The target was a reactive intermediate/imine deaminase from an Acidobacteriota bacterium.

Target sequence: MGCGTAGQVSADVSKGRKEVITSLKGAPPVGPYSQAIRAGDFIFVAGVKGLDPETGKVVSGGIQAETRQALLNIQAVLEAGGASLDDAVSSVVHLADINEFQQMNAVYGEFFKQDPPGRTTLQAAALPAGANIEITITTYSPR

Starting binder sequence: DDDDDDFASFSDSEYLRARIRFVLRYLDQRPGPGAFADAIAALERQLARFSGRFSRELRAVRRIRDRVDRMSRAELKAALRRLLRELEHH

Modelled complex:
Amino acid sequence: MGCGTAGQVSADVSKGRKEVITSLKGAPPVGPYSQAIRAGDFIFVAGVKGLDPETGKVVSGGIQAETRQALLNIQAVLEAGGASLDDAVSSVVHLADINEFQQMNAVYGEFFKQDPPGRTTLQAAALPAGANIEITITTYSPR
Amino acid sequence: DDDDDDFASFSDSEYLRARIRFVLRYLDQRPGPGAFADAIAALERQLARFSGRFSRELRAVRRIRDRVDRMSRAELKAALRRLLRELEHH
């Protein structure tokens, strides 16, 4: 005999839904996407560029400045979800120019000193916003 | 897609409207009252970065800031929707 009272089913369904994470410190989405989504113990952050969240402009200073700003922007989004870069388990780095790999790495390493996430780094054919880097982070962040 | 078509070249007005829509969605998540002040402060800082191009809108946001602690969520959303409409006609 199955039993599904409406109240019992509603509570279980609501606990299983994906959750939108919203950070007022981060850049607002400019298209049909969320800054991040929590699904259970994981947080999936959208690809993040090194832009000033207030103006939407890519920061000056080249790949190293952009890498730093992208990771700071990711940090702000993760903090809104109760997580940090220390929780990262996956990182995808898209570069406009793969020859900037070592310069990017020097700054990237400042944010991932202990137990860095698994990473893929590759050159994209193009990145939006005139950006030279876009970073996508997934965390394992149990509540 | 043009290689030189700068998708980050959305206008300052488009970016400001995106922020307002984002704040409206944030308010739909029913944050606590202190979050209203934070959302308005973020919008004020953003408008101030555009060097007077949006001075009318900045003044409107500052009026909201001055009374945000006394506003309901519905009142704040209505004020932000008016601002969004003004920017769409800017």

Nothing was measured in the lab: every structure and every effect described here was a computational prediction.

The first trial was F10Y, in a binder loop where F10 lay against the target's V30. One would expect this variant to bind about as tightly as the parent sequence, and it was not kept. The tyrosine still rested on V30, so the ring common to both residues probably did the work.

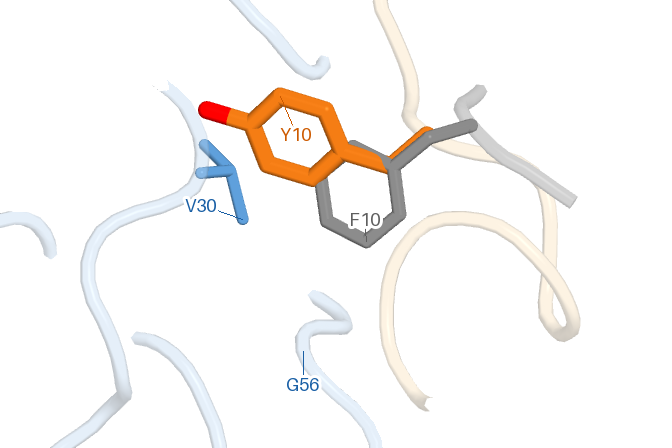
F10Y near V30 and G56, with the old side chain in gray, the new one in orange and the target's residues in blue. In every panel, a dashed line is a polar contact in that particular model; the discussion ignores those that don't recur across predictions.

Next came Q46S in the binder's second helix, where Q46 packed against the target's E54 and hydrogen-bonded to its backbone. The mutation was classed as enhancing predicted affinity and became part of the parent sequence. Serine made the same contacts, and binder A8 picked up target P128. A shorter side chain may have let the helix settle more comfortably against the E54 loop without giving up the hydrogen bond.

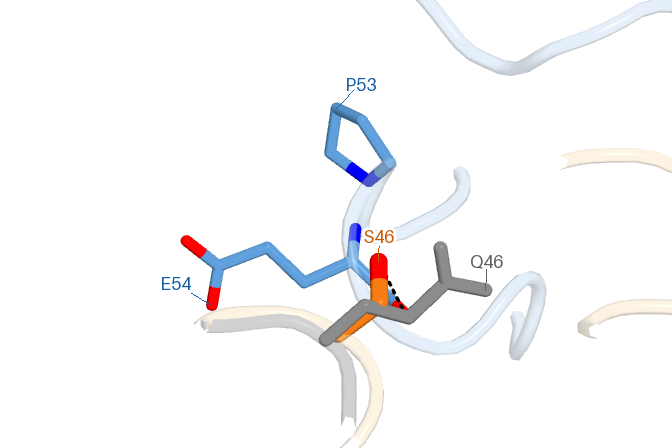
Q46S beside target residues P53 and E54.

In the first helix, F22L replaced a ring that spread across target T22, S23, L24, P28, P29 and Q35. With this mutation the complex was predicted to be more stable, so the parent sequence now carried both Q46S and F22L. Leucine touched only T22, P28 and Q35, but binder A18 gained packing on P28 and binder Q29 a hydrogen bond to the backbone of V20. I suspect the smaller hydrophobic residue let the rest of the helix sit better.

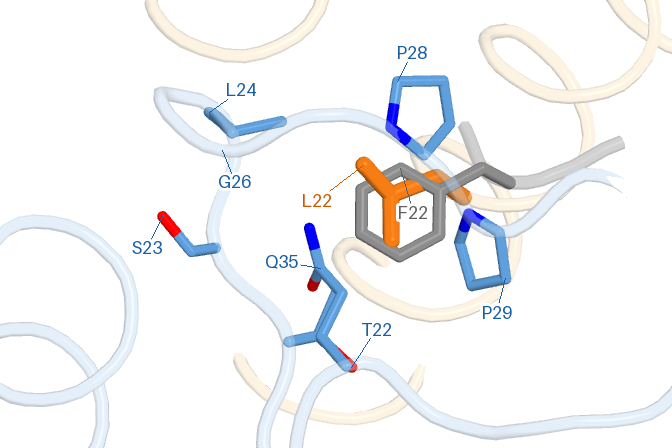
F22L among target residues T22, S23, L24, P28, P29 and Q35.

Y15F removed the hydroxyl from a first-helix tyrosine that contacted target P28, V30, P53, T55 and G56 and hydrogen-bonded to the P53 backbone. The computed consequence for complex formation was negligible, and Y15 stayed. Phenylalanine lay on P28, E54, T55 and G56, giving up V30 and P53, while binder R49 lost its packing on E54. Ring packing apparently mattered more here than the hydrogen bond.

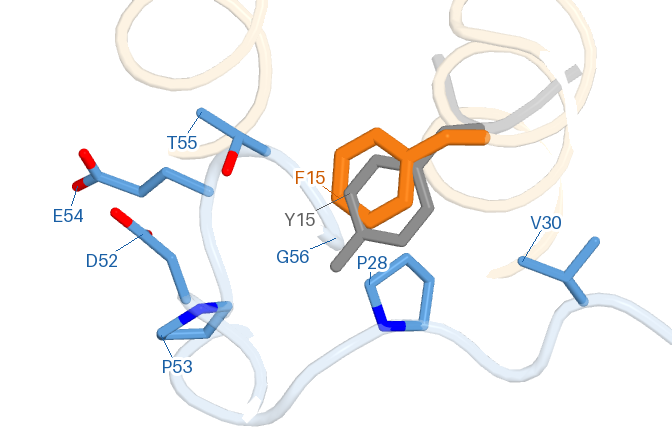
Y15F with target residues P28, V30, P53, E54, T55 and G56.

R25Q changed a first-helix arginine that leaned on the target's V20. The variant would be expected to hold the target about as well as the parent sequence, which was retained. Glutamine hydrogen-bonded to target T22 instead, perhaps trading one modest contact for another.

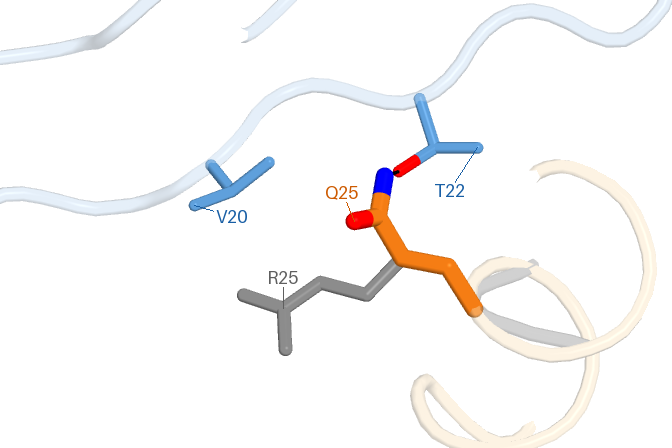
R25Q near target residues V20 and T22.

F7N fell in the binder's N-terminal loop, where F7 had no consistent contact with the target. It came out neutral for predicted affinity and was left behind. Asparagine found no partner either, as one might anticipate for a position off the interface.

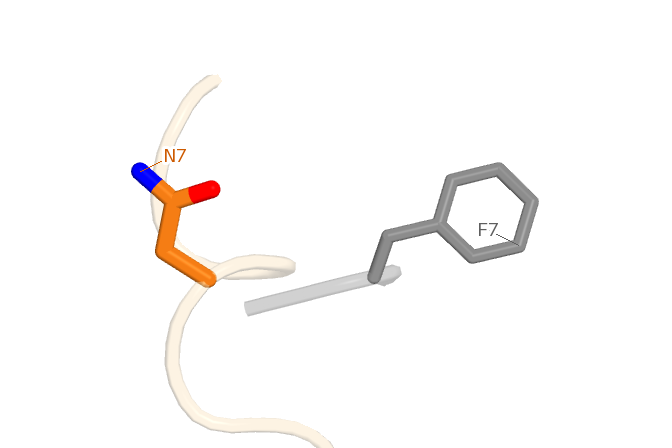
F7N, with the old binder superposed on the new pose and no target residue near enough to draw.

F10Y was then tried again, this time alongside Q46S and F22L, with F10 still resting on target V30. The modelled complex was about as stable as before, and F10 remained. Tyrosine kept V30 and now also hydrogen-bonded to the backbone of target G56. That bond may only have repaid the cost of taking the hydroxyl out of water.

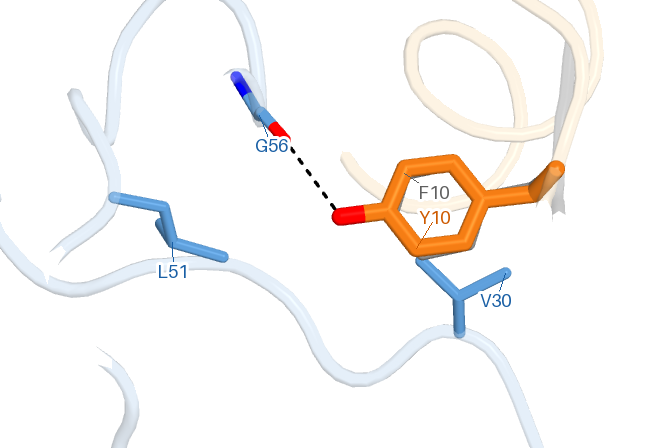
F10Y with target residues V30, L51 and G56.

S46K replaced the second-helix serine that packed on target E54 and bonded to its backbone. The predicted result was a large loss in complex formation, and serine was kept. Lysine still touched E54 and hydrogen-bonded to the backbones of both P53 and E54. Binder Y15 gained a bond to the G56 backbone but lost its packing on P53, and binder A39 and A42 both came off target L24. The long side chain probably displaced the second helix, which fitted the earlier preference for serine over glutamine. A positive charge beside a glutamate was evidently not enough to compensate.

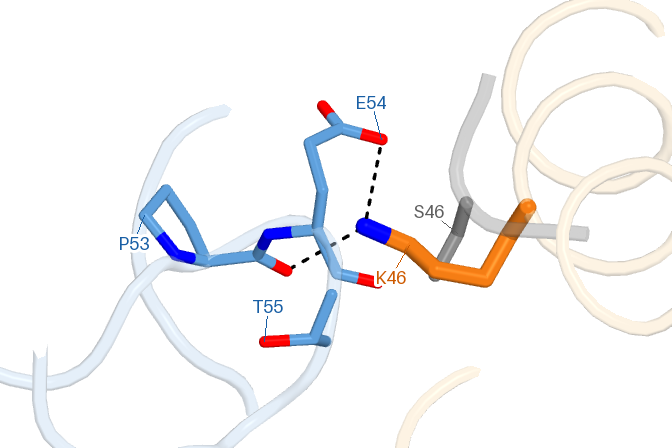
S46K beside target residues P53, E54 and T55.

About a turn further along, R49N changed an arginine that formed salt bridges with target D52 and E54 and packed on E54 and T55. One would expect this variant to bind more weakly than the parent sequence, and it was dropped. Asparagine held on to T55 alone, although the backbone of binder S46 gained a hydrogen bond to E54. Losing the charge pairing with this acidic loop was the likely cause.

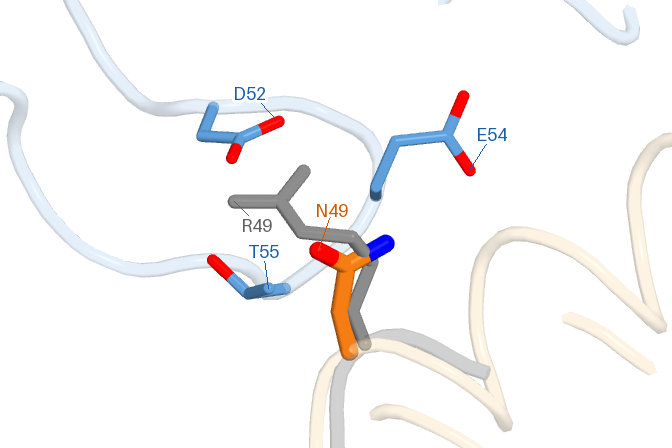
R49N facing target residues D52, E54 and T55.

D5W altered the binder's acidic N-terminal tail, where D5 made no lasting target contact. It was classed as neutral for computed affinity and was not adopted. Tryptophan made no lasting contact either; a large hydrophobic group presumably had little to offer without a surface to lie on.

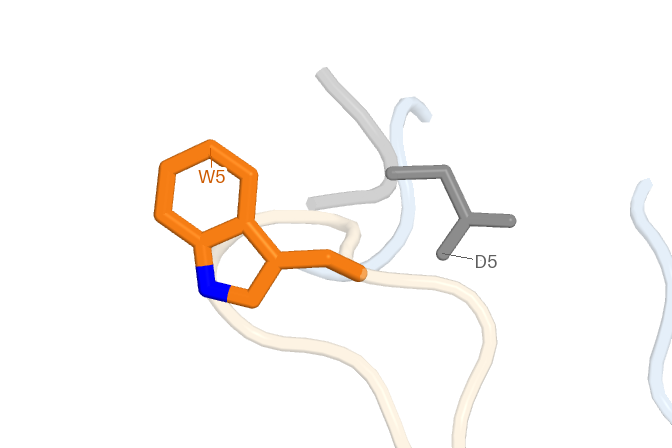
D5W, with the old binder superposed on the new pose and no target residue in drawing range.

V23W enlarged a first-helix valine that only grazed target L24. With it, the complex was predicted to be much less stable, so V23 stayed. Tryptophan did pack on L24, but binder A39 and A42 lost their hold on that leucine, and binder R19 lost its hydrogen bond to the G26 backbone. The indole seemed to have crowded a space that the small residues already suited. As with S46K, a large predicted loss coincided with those alanines leaving L24.

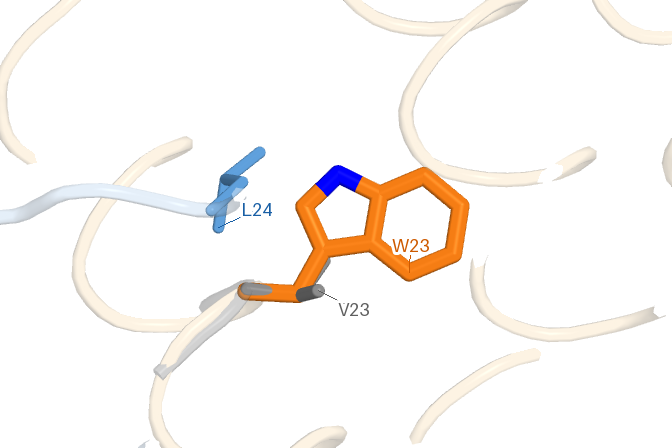
V23W next to target residue L24.

Back in the tail, D4I replaced an aspartate that had no persistent partner on the target. The modelled effect on complex formation was essentially nil, and the parent sequence stood. Isoleucine also stayed unengaged, suggesting that neither charge nor hydrophobicity counted for much there.

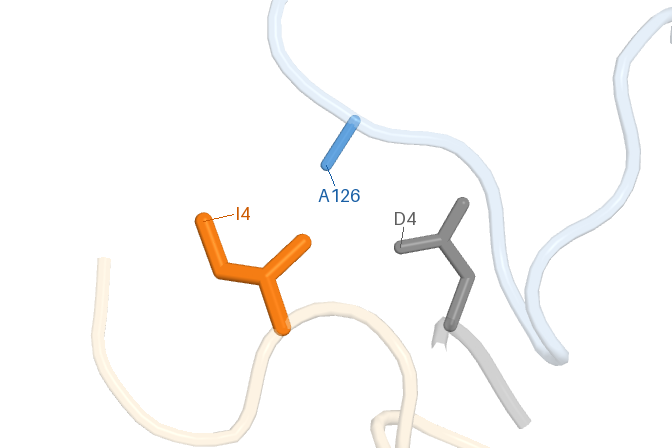
D4I near target residue A126, with the old binder superposed on the new pose.

S9K changed a loop serine that just brushed the target's A129. The variant would be expected to bind much as the parent sequence did, and it was not taken forward. Lysine made no regular contact, so the glancing touch on A129 was probably dispensable.

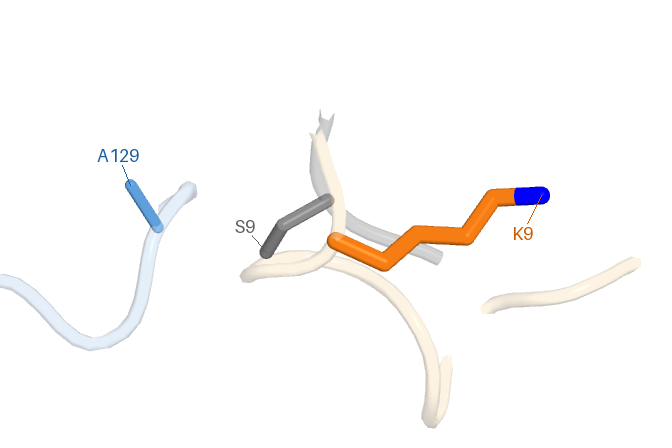
S9K near target residue A129.

D5I returned to the tail aspartate at position 5, still free of the target. Its predicted affinity was in the neutral class, and D5 was retained. Like tryptophan, isoleucine found nothing to hold, again pointing to a position outside the interface.

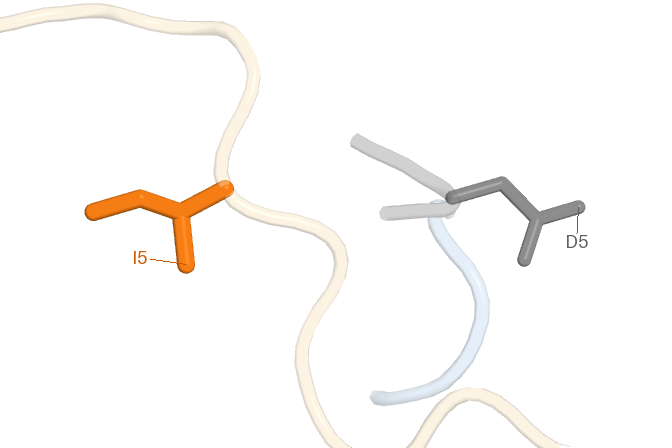
D5I, with the old binder superposed on the new pose and no target residue close enough to show.

R25I put a branched hydrophobic residue in place of the first-helix arginine lying on target V20. The complex was computed to be about as stable as before, and arginine stayed. Isoleucine packed on target T22, while binder F7 reached L127 and binder R30 hydrogen-bonded to T22. These additions brought no clear benefit. With arginine, glutamine and isoleucine all comparable, position 25 looked permissive.

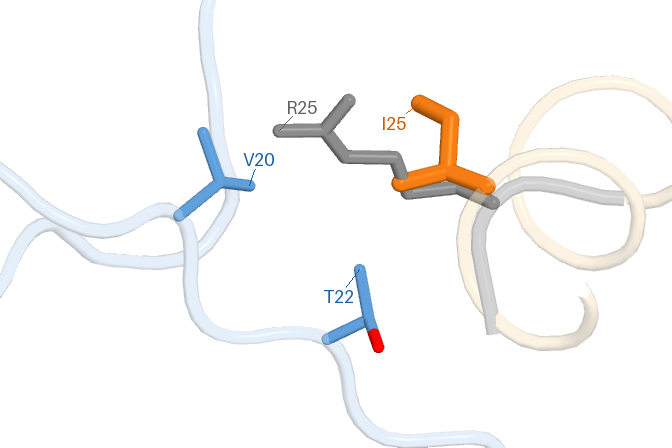
R25I near target residues V20 and T22.

R49M revisited the second-helix arginine that paired with target D52 and E54 and lay against E54 and T55. A loss in complex formation was predicted, and R49 was kept. Methionine, like asparagine, retained only T55, and the binder's S46 backbone again bonded to E54. Since a long nonpolar chain and a short polar one both fell short, the charged guanidinium was probably what this site needed.

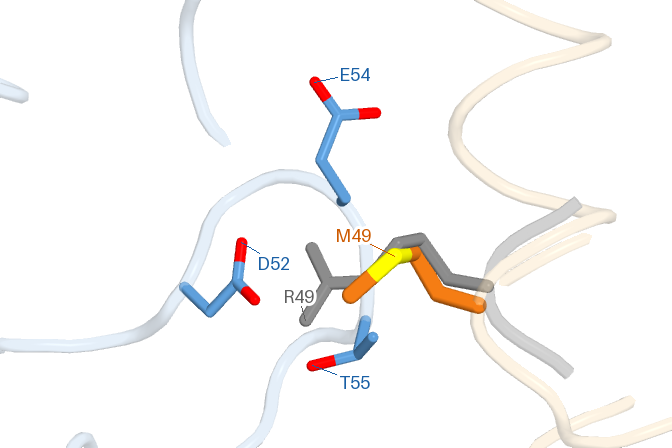
R49M facing target residues D52, E54 and T55.

R19K changed a first-helix arginine that packed on target P28 and hydrogen-bonded to the backbones of L24, G26 and P53. One would expect binding about as tight as the parent sequence's, and the mutation was not carried on. Lysine kept the P28 contact but none of the hydrogen bonds, and binder R49 lost its packing on E54. The contacts did not readily explain this tolerance, though the shared positive charge and aliphatic stem may have sufficed.

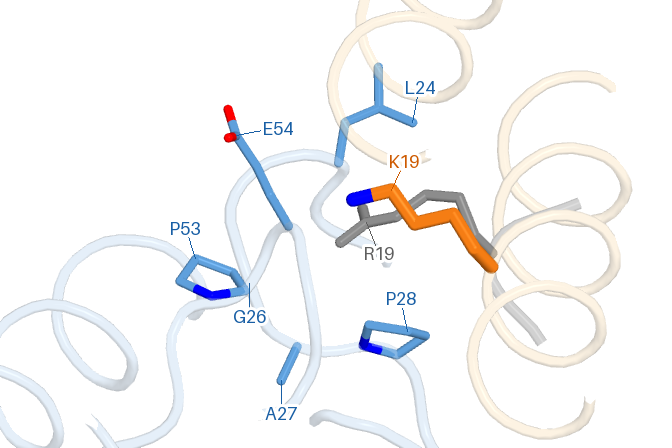
R19K among target residues L24, G26, P28 and P53.

L22R introduced a charge where the first-helix leucine sat against target T22, P28 and Q35. This was classed as reducing predicted affinity, and leucine remained. Arginine packed on T22, S23, L24 and P28 and hydrogen-bonded to the backbone from S23 through G26, while binder F7 gained P128. However, binder R19 lost its bonds to L24 and G26, and binder Y26 left target T22. Given R19K, the lost R19 bonds were unlikely to be the whole story. Arginine, like phenylalanine, may have been too large, with the added cost of partly burying a charge near R19.

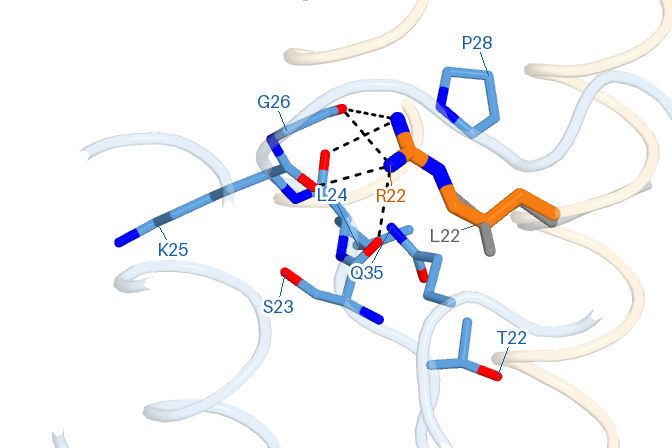
L22R among target residues T22, S23, L24, K25, G26, P28 and Q35.

The best design overall carried Q46S and F22L. It was predicted to bind far better than the starting design, with a confidently modelled interface.

Final binder sequence: DDDDDDFASFSDSEYLRARIRLVLRYLDQRPGPGAFADAIAALERSLARFSGRFSRELRAVRRIRDRVDRMSRAELKAALRRLLRELEHH

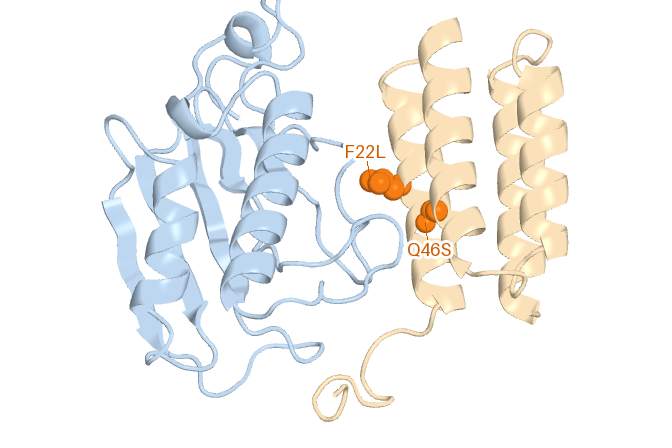
The whole final complex, with the target in pale blue, the binder in pale orange and the side chains that differ from the start as orange spheres.

Taken together, the predictions favored a binder that fitted closely against the target loops at V20 to V30 and D52 to K57. On the first, they favored a medium hydrophobic residue at binder position 22, leucine over phenylalanine or arginine, and room for binder A39 and A42 to meet target L24, with V23 left small. On the second, they favored serine at binder position 46 and arginine at 49 to pair with D52 and E54. Binder D12 and R45 also formed salt bridges, with K57 and E54 respectively, but were never varied.

Either phenylalanine or tyrosine served at binder positions 10 and 15, and either arginine or lysine at 19. Position 25 and the sampled tail positions 4, 5, 7 and 9 made little predicted difference. The things to avoid were bulk at 22, 23 or 46 and loss of the positive charge at 49. Extra contacts from a single side chain were a poor guide, particularly when its neighbors lost theirs.